Nanobody variants against arsenate reductase

The target is arsenate reductase from Micrococcales: MTTAAAITKPTVLFICQHNAGRSQLGAHLLDVVAPGEFVSTSAGLKPAAEINPVVAESLHELGVDTSAARPRLVTEDDLADADVVVVMKPGLALPGPVAGRLVEWEFPNPEEWDLDGVRGMRDAVAAQVRELAADLTAAR

The starting nanobody, numbered sequentially rather than by an antibody scheme: QLQLVESGGGLVQAGGSLRLSCTASGSADFMGWFRQGPGKEREFVAVIDIEKRKPYYVDSVKGRFTISRDNAKNTLYLQMNSLKSEDTAVYYCAALSTGEPLEDYWGKGTRVTVSS

This is the structural model for those sequences.
Amino acid sequence: MTTAAAITKPTVLFICQHNAGRSQLGAHLLDVVAPGEFVSTSAGLKPAAEINPVVAESLHELGVDTSAARPRLVTEDDLADADVVVVMKPGLALPGPVAGRLVEWEFPNPEEWDLDGVRGMRDAVAAQVRELAADLTAAR
Amino acid sequence: QLQLVESGGGLVQAGGSLRLSCTASGSADFMGWFRQGPGKEREFVAVIDIEKRKPYYVDSVKGRFTISRDNAKNTLYLQMNSLKSEDTAVYYCAALSTGEPLEDYWGKGTRVTVSS
């Protein structure tokens, strides 16, 4: 009855400019709203030294451990390997073509926002990743 | 539990203005507006910290849209000026983090169509 088919979890790559705010929210929140269903990762075009501390605090409020979160540079291999690439603002100059599905969102840069503003963005991103997760599950 | 009712949507020519309203049945720490354009996913537009009265906007609407609240009427507003065709969407009012993180309530939406 049940077939133990090898089902590869889709890889979802979230990209913003610095990989310190928006894409960190996207990647961590996908794991929160759809635990165990995706390989969630993030990268940036010009990575910051560390995750934005206010963004990290907003995720800690959900019980998310961000101590291992490290901004990193997006590569052509990342874009070739991801099943879904989510850019957190339009017009990012990606280093190569996206092989899978390209999803374009628009979220403001939270770099100078206080915690209250970041909570609003966190919840907005969570709503968006929840819808994305449902769409990706239904497509399969 | 918390109910949100939007109004004020309609058809408007590019360059025009509309004001959206959202009446809430209760309190929230944050309220905001999101929109879903044709064939697109629901996207962030604006949020306001109710207590501090501090707004935050997506870049594409800064300078054109203003979020505000009338405390006496428990009503959230979105003043939309200099409307563009890409602003065409169903606009949703949201009450965010209403007691727990990610505990959100949404209205049914109001349609805004911007014709060129």

Every structure here is a computed model of target and binder together, and every binding outcome is a prediction drawn from those models, not a measurement.

1. If I introduce D49S into the starting nanobody, does predicted binding go down? No, it goes up. The binder's D49 sits close to D116 on a target helix, placing two negative charges side by side. Serine is small and neutral, and its hydroxyl forms a hydrogen bond with that same aspartate. Exchanging a repulsion for a hydrogen bond probably explains the gain. This candidate becomes the incumbent, the design that a new candidate is built on and compared with.

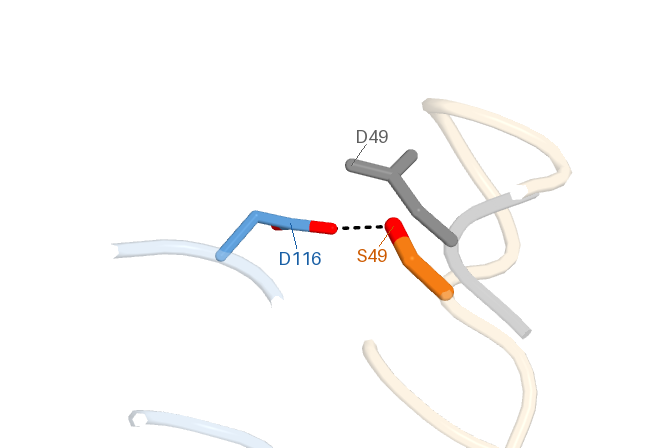
D49S beside target D116, with the old side chain in gray, the new one in orange and the target in blue. Only one of the repeated predictions is pictured each time, with dashes for its possible hydrogen bonds; the text follows the consensus of the predictions, so the two can differ.

2. Does F30N+L96H hurt the nanobody's binding? Yes, it is predicted to hurt badly. The binder's F30 lies across target D116, R119 and G120, whereas the smaller asparagine reaches only G120. The binder's L96 rests against target D123 and A124, and histidine keeps only D123. Contacts appear elsewhere, but binder S97 loses its hydrogen bond to target D123. This helical surface seems to prefer broad nonpolar cover, although the two edits cannot be judged separately. The incumbent stays.

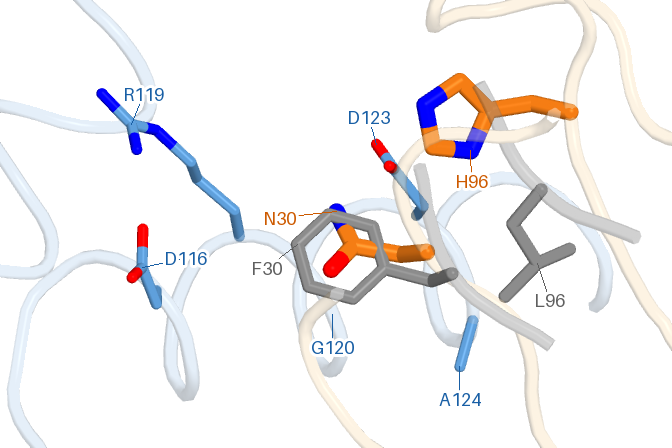
F30N+L96H with target D116, R119, G120, D123 and A124.

3. What is the best estimate of whether Y56R strengthens, weakens or preserves binding? It weakens it greatly, by this prediction. The binder's Y56 presses against target W113 and G117, and forms hydrogen bonds with target D114 and the G117 backbone. Arginine might seem a good partner for the aspartate, but this candidate cannot be placed reliably on the target, so its contacts are unknown. A flexible, charged chain is probably a poor substitute for the ring. Y56 stays.

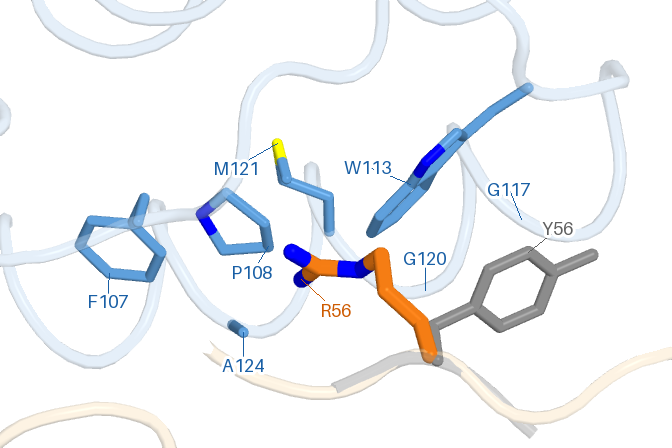
Y56R laid onto the earlier design's pose, among target residues including P108, W113, G117 and M121.

4. Would F30D+S97Y tighten or loosen the grip on the target? It is predicted to loosen it sharply. No dependable complex emerges, so only the old contacts offer clues. Aspartate replaces the binder's F30 ring with a negative charge near target D116, while tyrosine puts a bulky ring where binder S97 formed a hydrogen bond with target D123. Repulsion, lost packing or crowding could each contribute, and neither edit is kept.

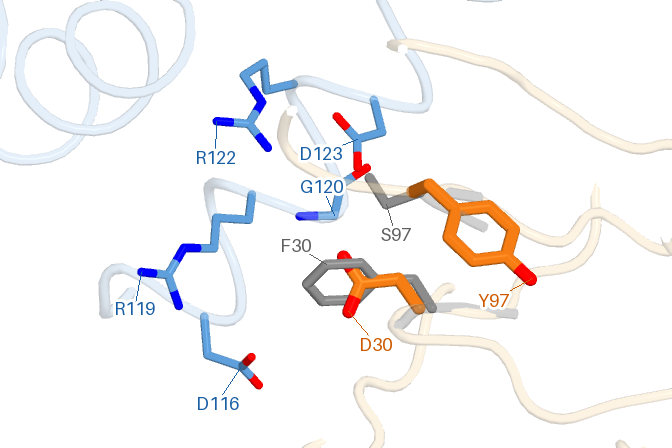
F30D+S97Y with target D116, R119, G120, R122 and D123.

5. If I introduce Y56F, does predicted binding go down? No, it holds about steady. Removing the hydroxyl removes the hydrogen bonds to target D114 and the G117 backbone, but the ring still meets target W113 and G117 and now touches D116 too. Set beside the arginine result, this suggests that the ring supplies most of this position's value. With no clear gain, the incumbent keeps its tyrosine.

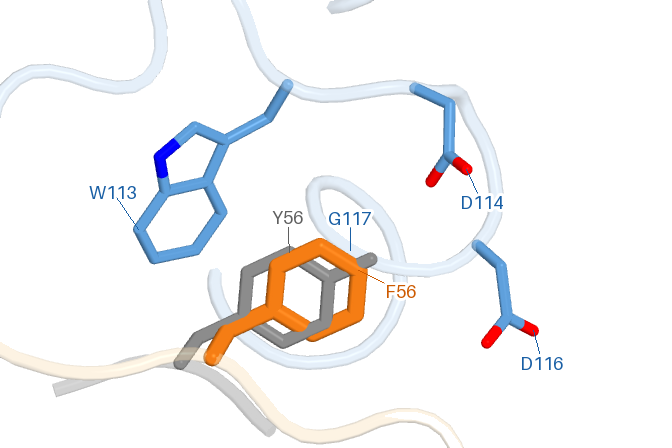
Y56F with target W113, D114, D116 and G117.

6. Does F30Y+S97Q hurt binding? No, it is predicted to help. The binder's Y30 still covers target D116, R119 and G120, and adds hydrogen bonds to the side chain and backbone of D116. Binder Q97 only grazes target D123, giving up the serine's hydrogen bond, but its neighbor T98 now bonds to target R122 and D123, and binder Y56 to target D116. These polar links plausibly outweigh some packing lost at binder P101 and L102. Both edits join D49S in the incumbent.

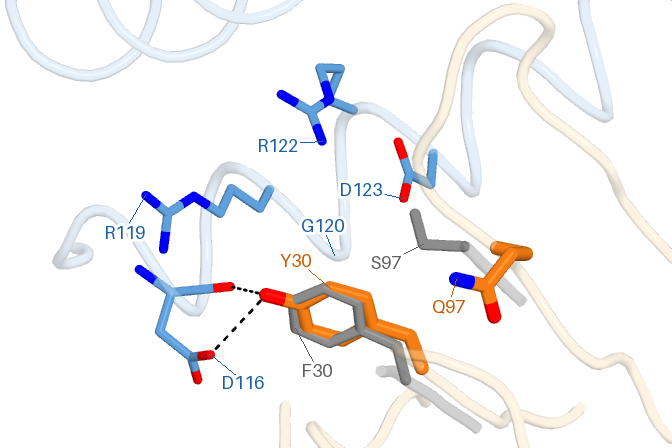
F30Y+S97Q with target D116, R119, G120, R122 and D123.

7. Is Y56L+L102V expected to strengthen, weaken or preserve binding? It weakens it severely, by this estimate. Leucine has neither the flat ring that binder Y56 sets against target W113 and G117 nor its hydrogen-bonding hydroxyl. Valine shortens binder L102, which touches target L62 and bonds through its backbone to target R130. The candidate's placement is too uncertain to show new contacts. Loss of the ring is a reasonable suspect, though L102V may share the blame. The incumbent stands.

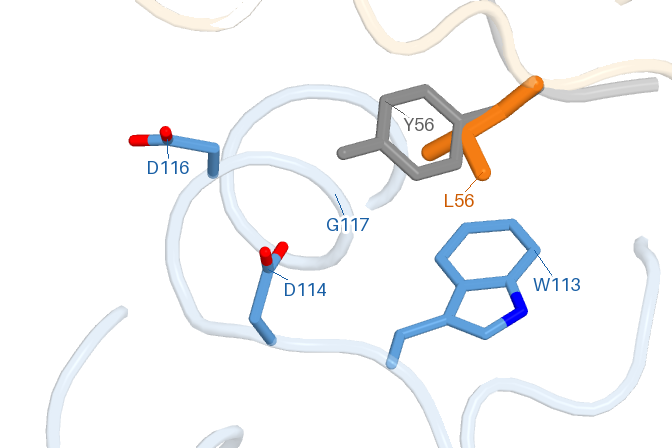
Y56L with target W113, D114, D116 and G117.

8. Would Y56D+L96P tighten or loosen the grip? It loosens the predicted grip a great deal. Again the model offers no trustworthy arrangement of the two proteins. Aspartate removes the binder's Y56 ring and brings a negative charge toward target D114 and D116. Proline replaces the leucine that lies against target D123 and A124, and may also distort the binder's backbone. Either could be damaging, and both are dropped.

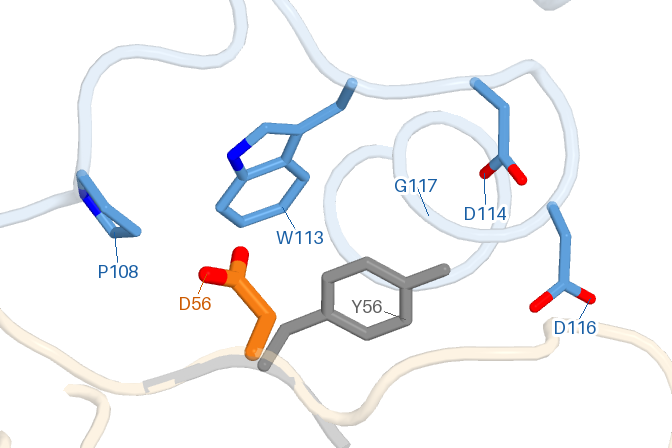
Y56D laid onto the earlier design's pose, with target P108, W113, D114, D116 and G117.

9. If I introduce Y30Q+T98H, does predicted binding go down? Yes, it drops steeply. The binder's Q30 touches only target G120, losing the tyrosine's hydrogen bonds to D116 and its contact with R119. Binder H98 leans on target R122 but lacks the threonine's hydrogen bonds to R122 and D123. Binder Y56 also loses its bond to target D116. The result fits a need for a ring at binder position 30, without isolating it. The incumbent is unchanged.

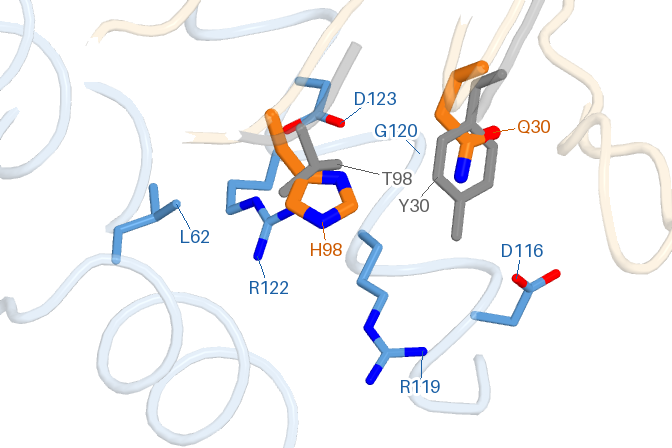
Y30Q+T98H with target L62, D116, R119, G120, R122 and D123.

10. Does P55G hurt binding? No, the prediction is that it helps. Neither proline nor glycine at this binder position makes a lasting contact with the target, so direct contacts do not explain the gain. Glycine may let the backbone next to binder Y56 settle differently. Consistent with a shift, binder F34 gains contact with target A127 and binder Q97 with target D123, while binder K54 and Y56 give up their polar links to target D114. G55 enters the incumbent.

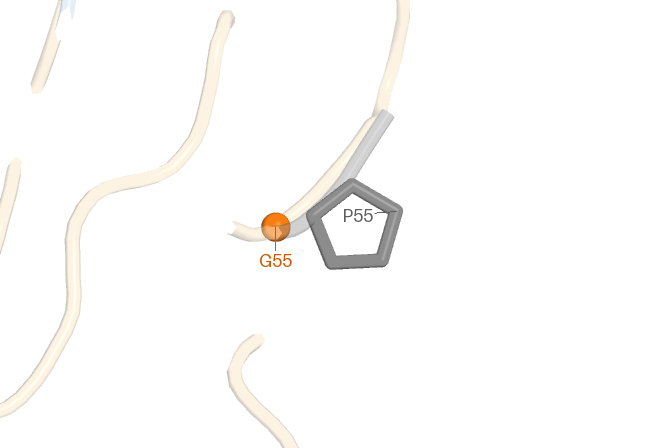
P55G, with no target residue near enough to be drawn.

11. By the best estimate, does Q97I+D104F strengthen, weaken or preserve binding? It is predicted to weaken it. In the incumbent, binder Q97 touches target D123 and forms a hydrogen bond with target R130, while binder D104 touches target A127 and forms a salt bridge with the same arginine. I97 makes no consistent contact, and F104 spreads over target A126, A127 and R130. The arginine thus loses both of these polar partners, which may cost more than the new packing returns. The pair is set aside.

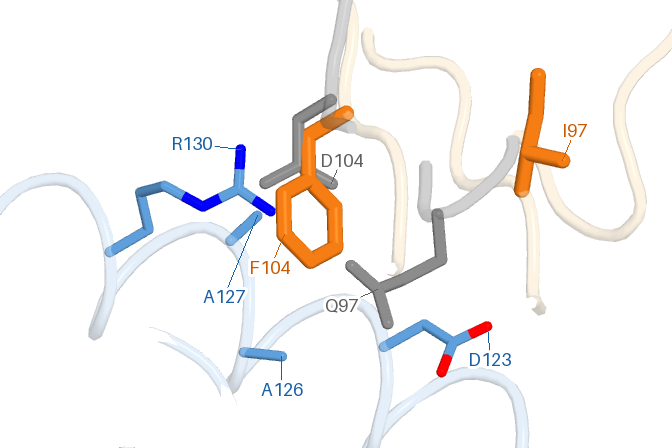
Q97I+D104F with target D123, A126, A127 and R130.

12. Would Y30F+Q97I tighten or loosen the predicted grip? Neither, most likely. The binder's F30 stays against target R119 and G120 but cannot make the hydroxyl's bonds to D116. Binder I97 just brushes target D123 and has no hydrogen bond to R130. Meanwhile, binder R42 regains a backbone hydrogen bond with target Q128, and binder Y56 its bond to target D114. The lost bonds appear to be either dispensable or compensated. The incumbent keeps Y30 and Q97.

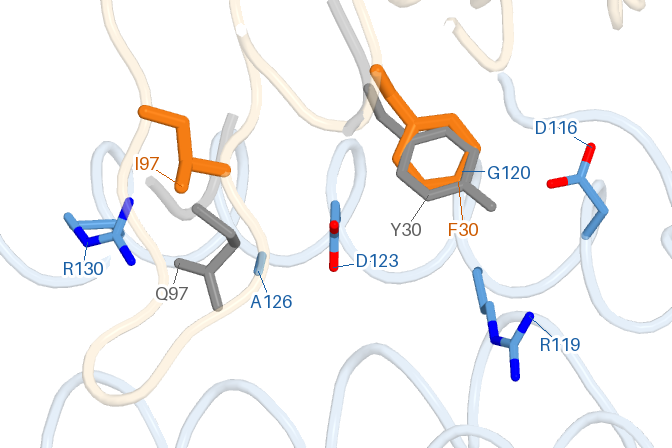
Y30F+Q97I with target D116, R119, G120, D123, A126 and R130.

13. If I introduce S49N+Q97L, does predicted binding go down? No, it stays roughly level. The binder's N49 keeps the hydrogen bond to target D116 and also nestles against it, which supports the idea that a neutral polar side chain suits this spot. Binder L97 loses the glutamine's hold on target D123 and R130, while binder E41 picks up contacts with target V103 and W105. Position 97 of the binder again looks fairly tolerant. Neither edit is carried forward.

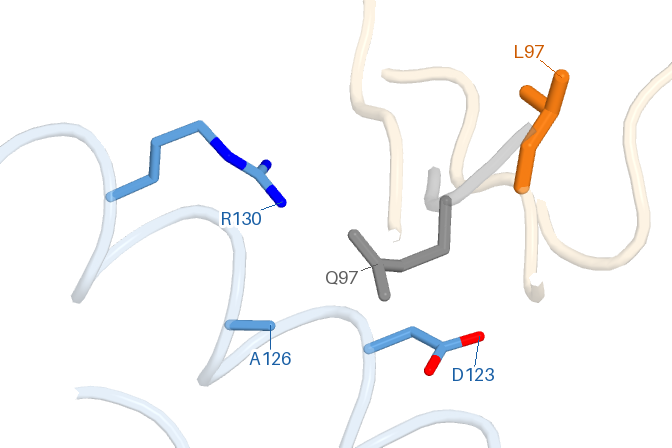
Q97L with target D123, A126 and R130.

14. Does L96M+L102G hurt binding? Yes, the predicted loss is large. The binder's M96 touches target D123 and A124 just as leucine does, and G102 gives up only a faint contact with target R130, so the local contacts explain little. Farther away, binder Y30 loses its hydrogen bonds to target D116. Glycine may slacken the binder loop that carries it, or methionine may fit less snugly, but both ideas are conjecture. The incumbent retains both leucines.

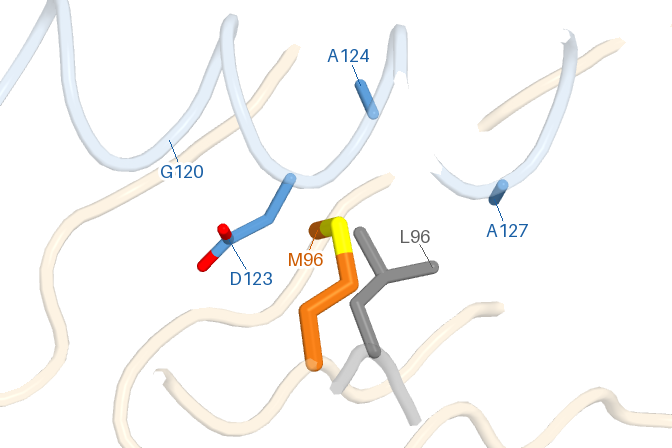
L96M with target G120, D123, A124 and A127.

15. Should Y30F+D104F be expected to strengthen, weaken or preserve binding? It strengthens it, by this prediction. Without the hydrogen bonds to target D116, the binder's ring at position 30 moves along the helix to target G120, D123 and A124. Binder F104 trades a salt bridge for broad contact with target V33, A126, A127 and R130, and binder I50 gains a backbone hydrogen bond to target D116. Wider nonpolar packing may account for the gain. Each edit fared less well when paired with Q97I, so context seems to matter and neither earns sole credit. Both enter the incumbent.

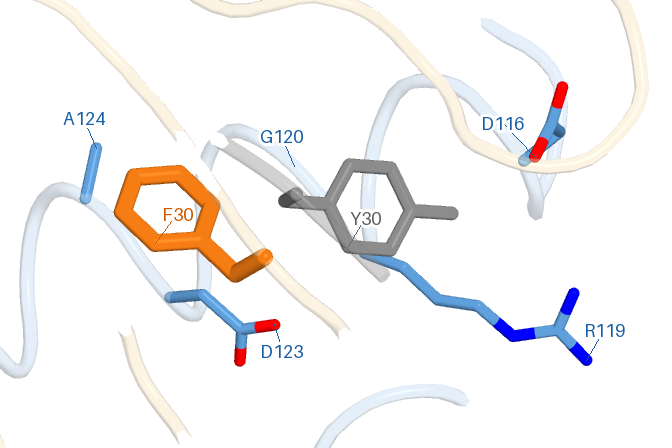
Y30F with target D116, R119, G120, D123 and A124.

16. Would Y56W tighten or loosen the grip? It is predicted to loosen it. The binder's W56 keeps contact with target W113 and G117 and adds D116, so nothing local looks worse. Elsewhere, binder F30 slips from target D123 and A124 toward R119, and binder F34 loses target Q128. The larger ring may push the rest of the interface out of its preferred fit. The incumbent keeps Y56.

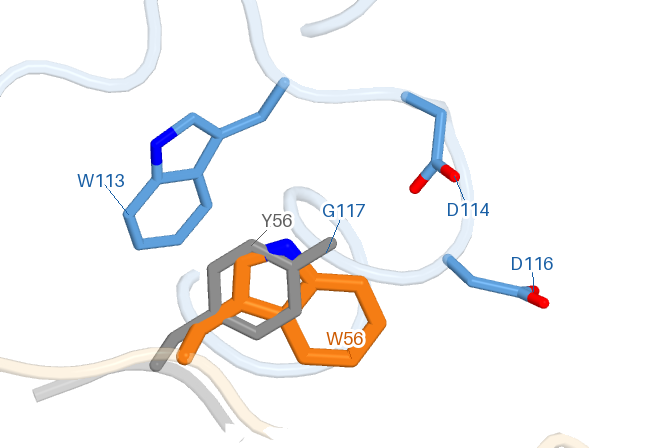
Y56W with target W113, D114, D116 and G117.

The best design overall is candidate 15, which differs from the start by D49S+P55G+S97Q+D104F, with position 30 back at phenylalanine. It is predicted to bind far better than the start, and its interface is modelled with confidence.

Its sequence is: QLQLVESGGGLVQAGGSLRLSCTASGSADFMGWFRQGPGKEREFVAVISIEKRKGYYVDSVKGRFTISRDNAKNTLYLQMNSLKSEDTAVYYCAALQTGEPLEFYWGKGTRVTVSS

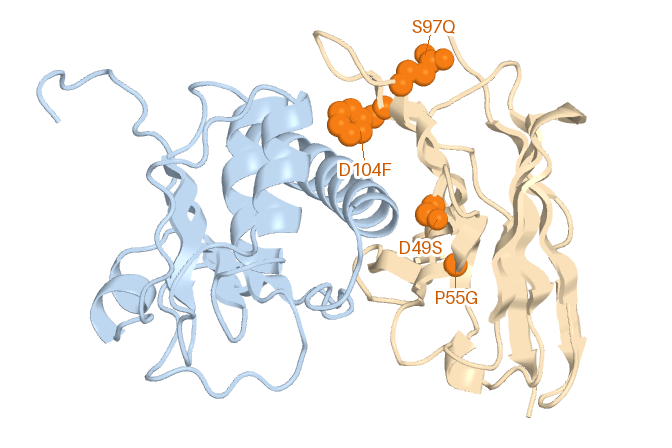
The whole final complex, with the target in pale blue, the binder in pale orange and the side chains that differ from the start as orange spheres.

The predictions favor a binder that covers the target's helical face from D116 to E131 with aromatic and other nonpolar side chains, probably because its glycines and alanines let them approach closely. Binder F30, F34, V47, L96, F104 and W106 provide that cover, and binder F44 extends it to target F107 and P108. At binder position 56, against target W113 and G117, tyrosine or phenylalanine is favored, while tryptophan does worse and arginine far worse. Binder position 30 also accepts phenylalanine or tyrosine, and F104 is favored in the company of F30 and Q97.

Near target D116, the predictions favor a neutral hydrogen-bonding side chain at binder position 49, such as serine or asparagine. They also prefer glycine to proline at binder position 55. They argue against negative charge beside target D116, against losing either ring at binder positions 30 and 56, and against replacing binder L96 or L102, although the evidence at positions 30, 96 and 102 comes only from paired edits.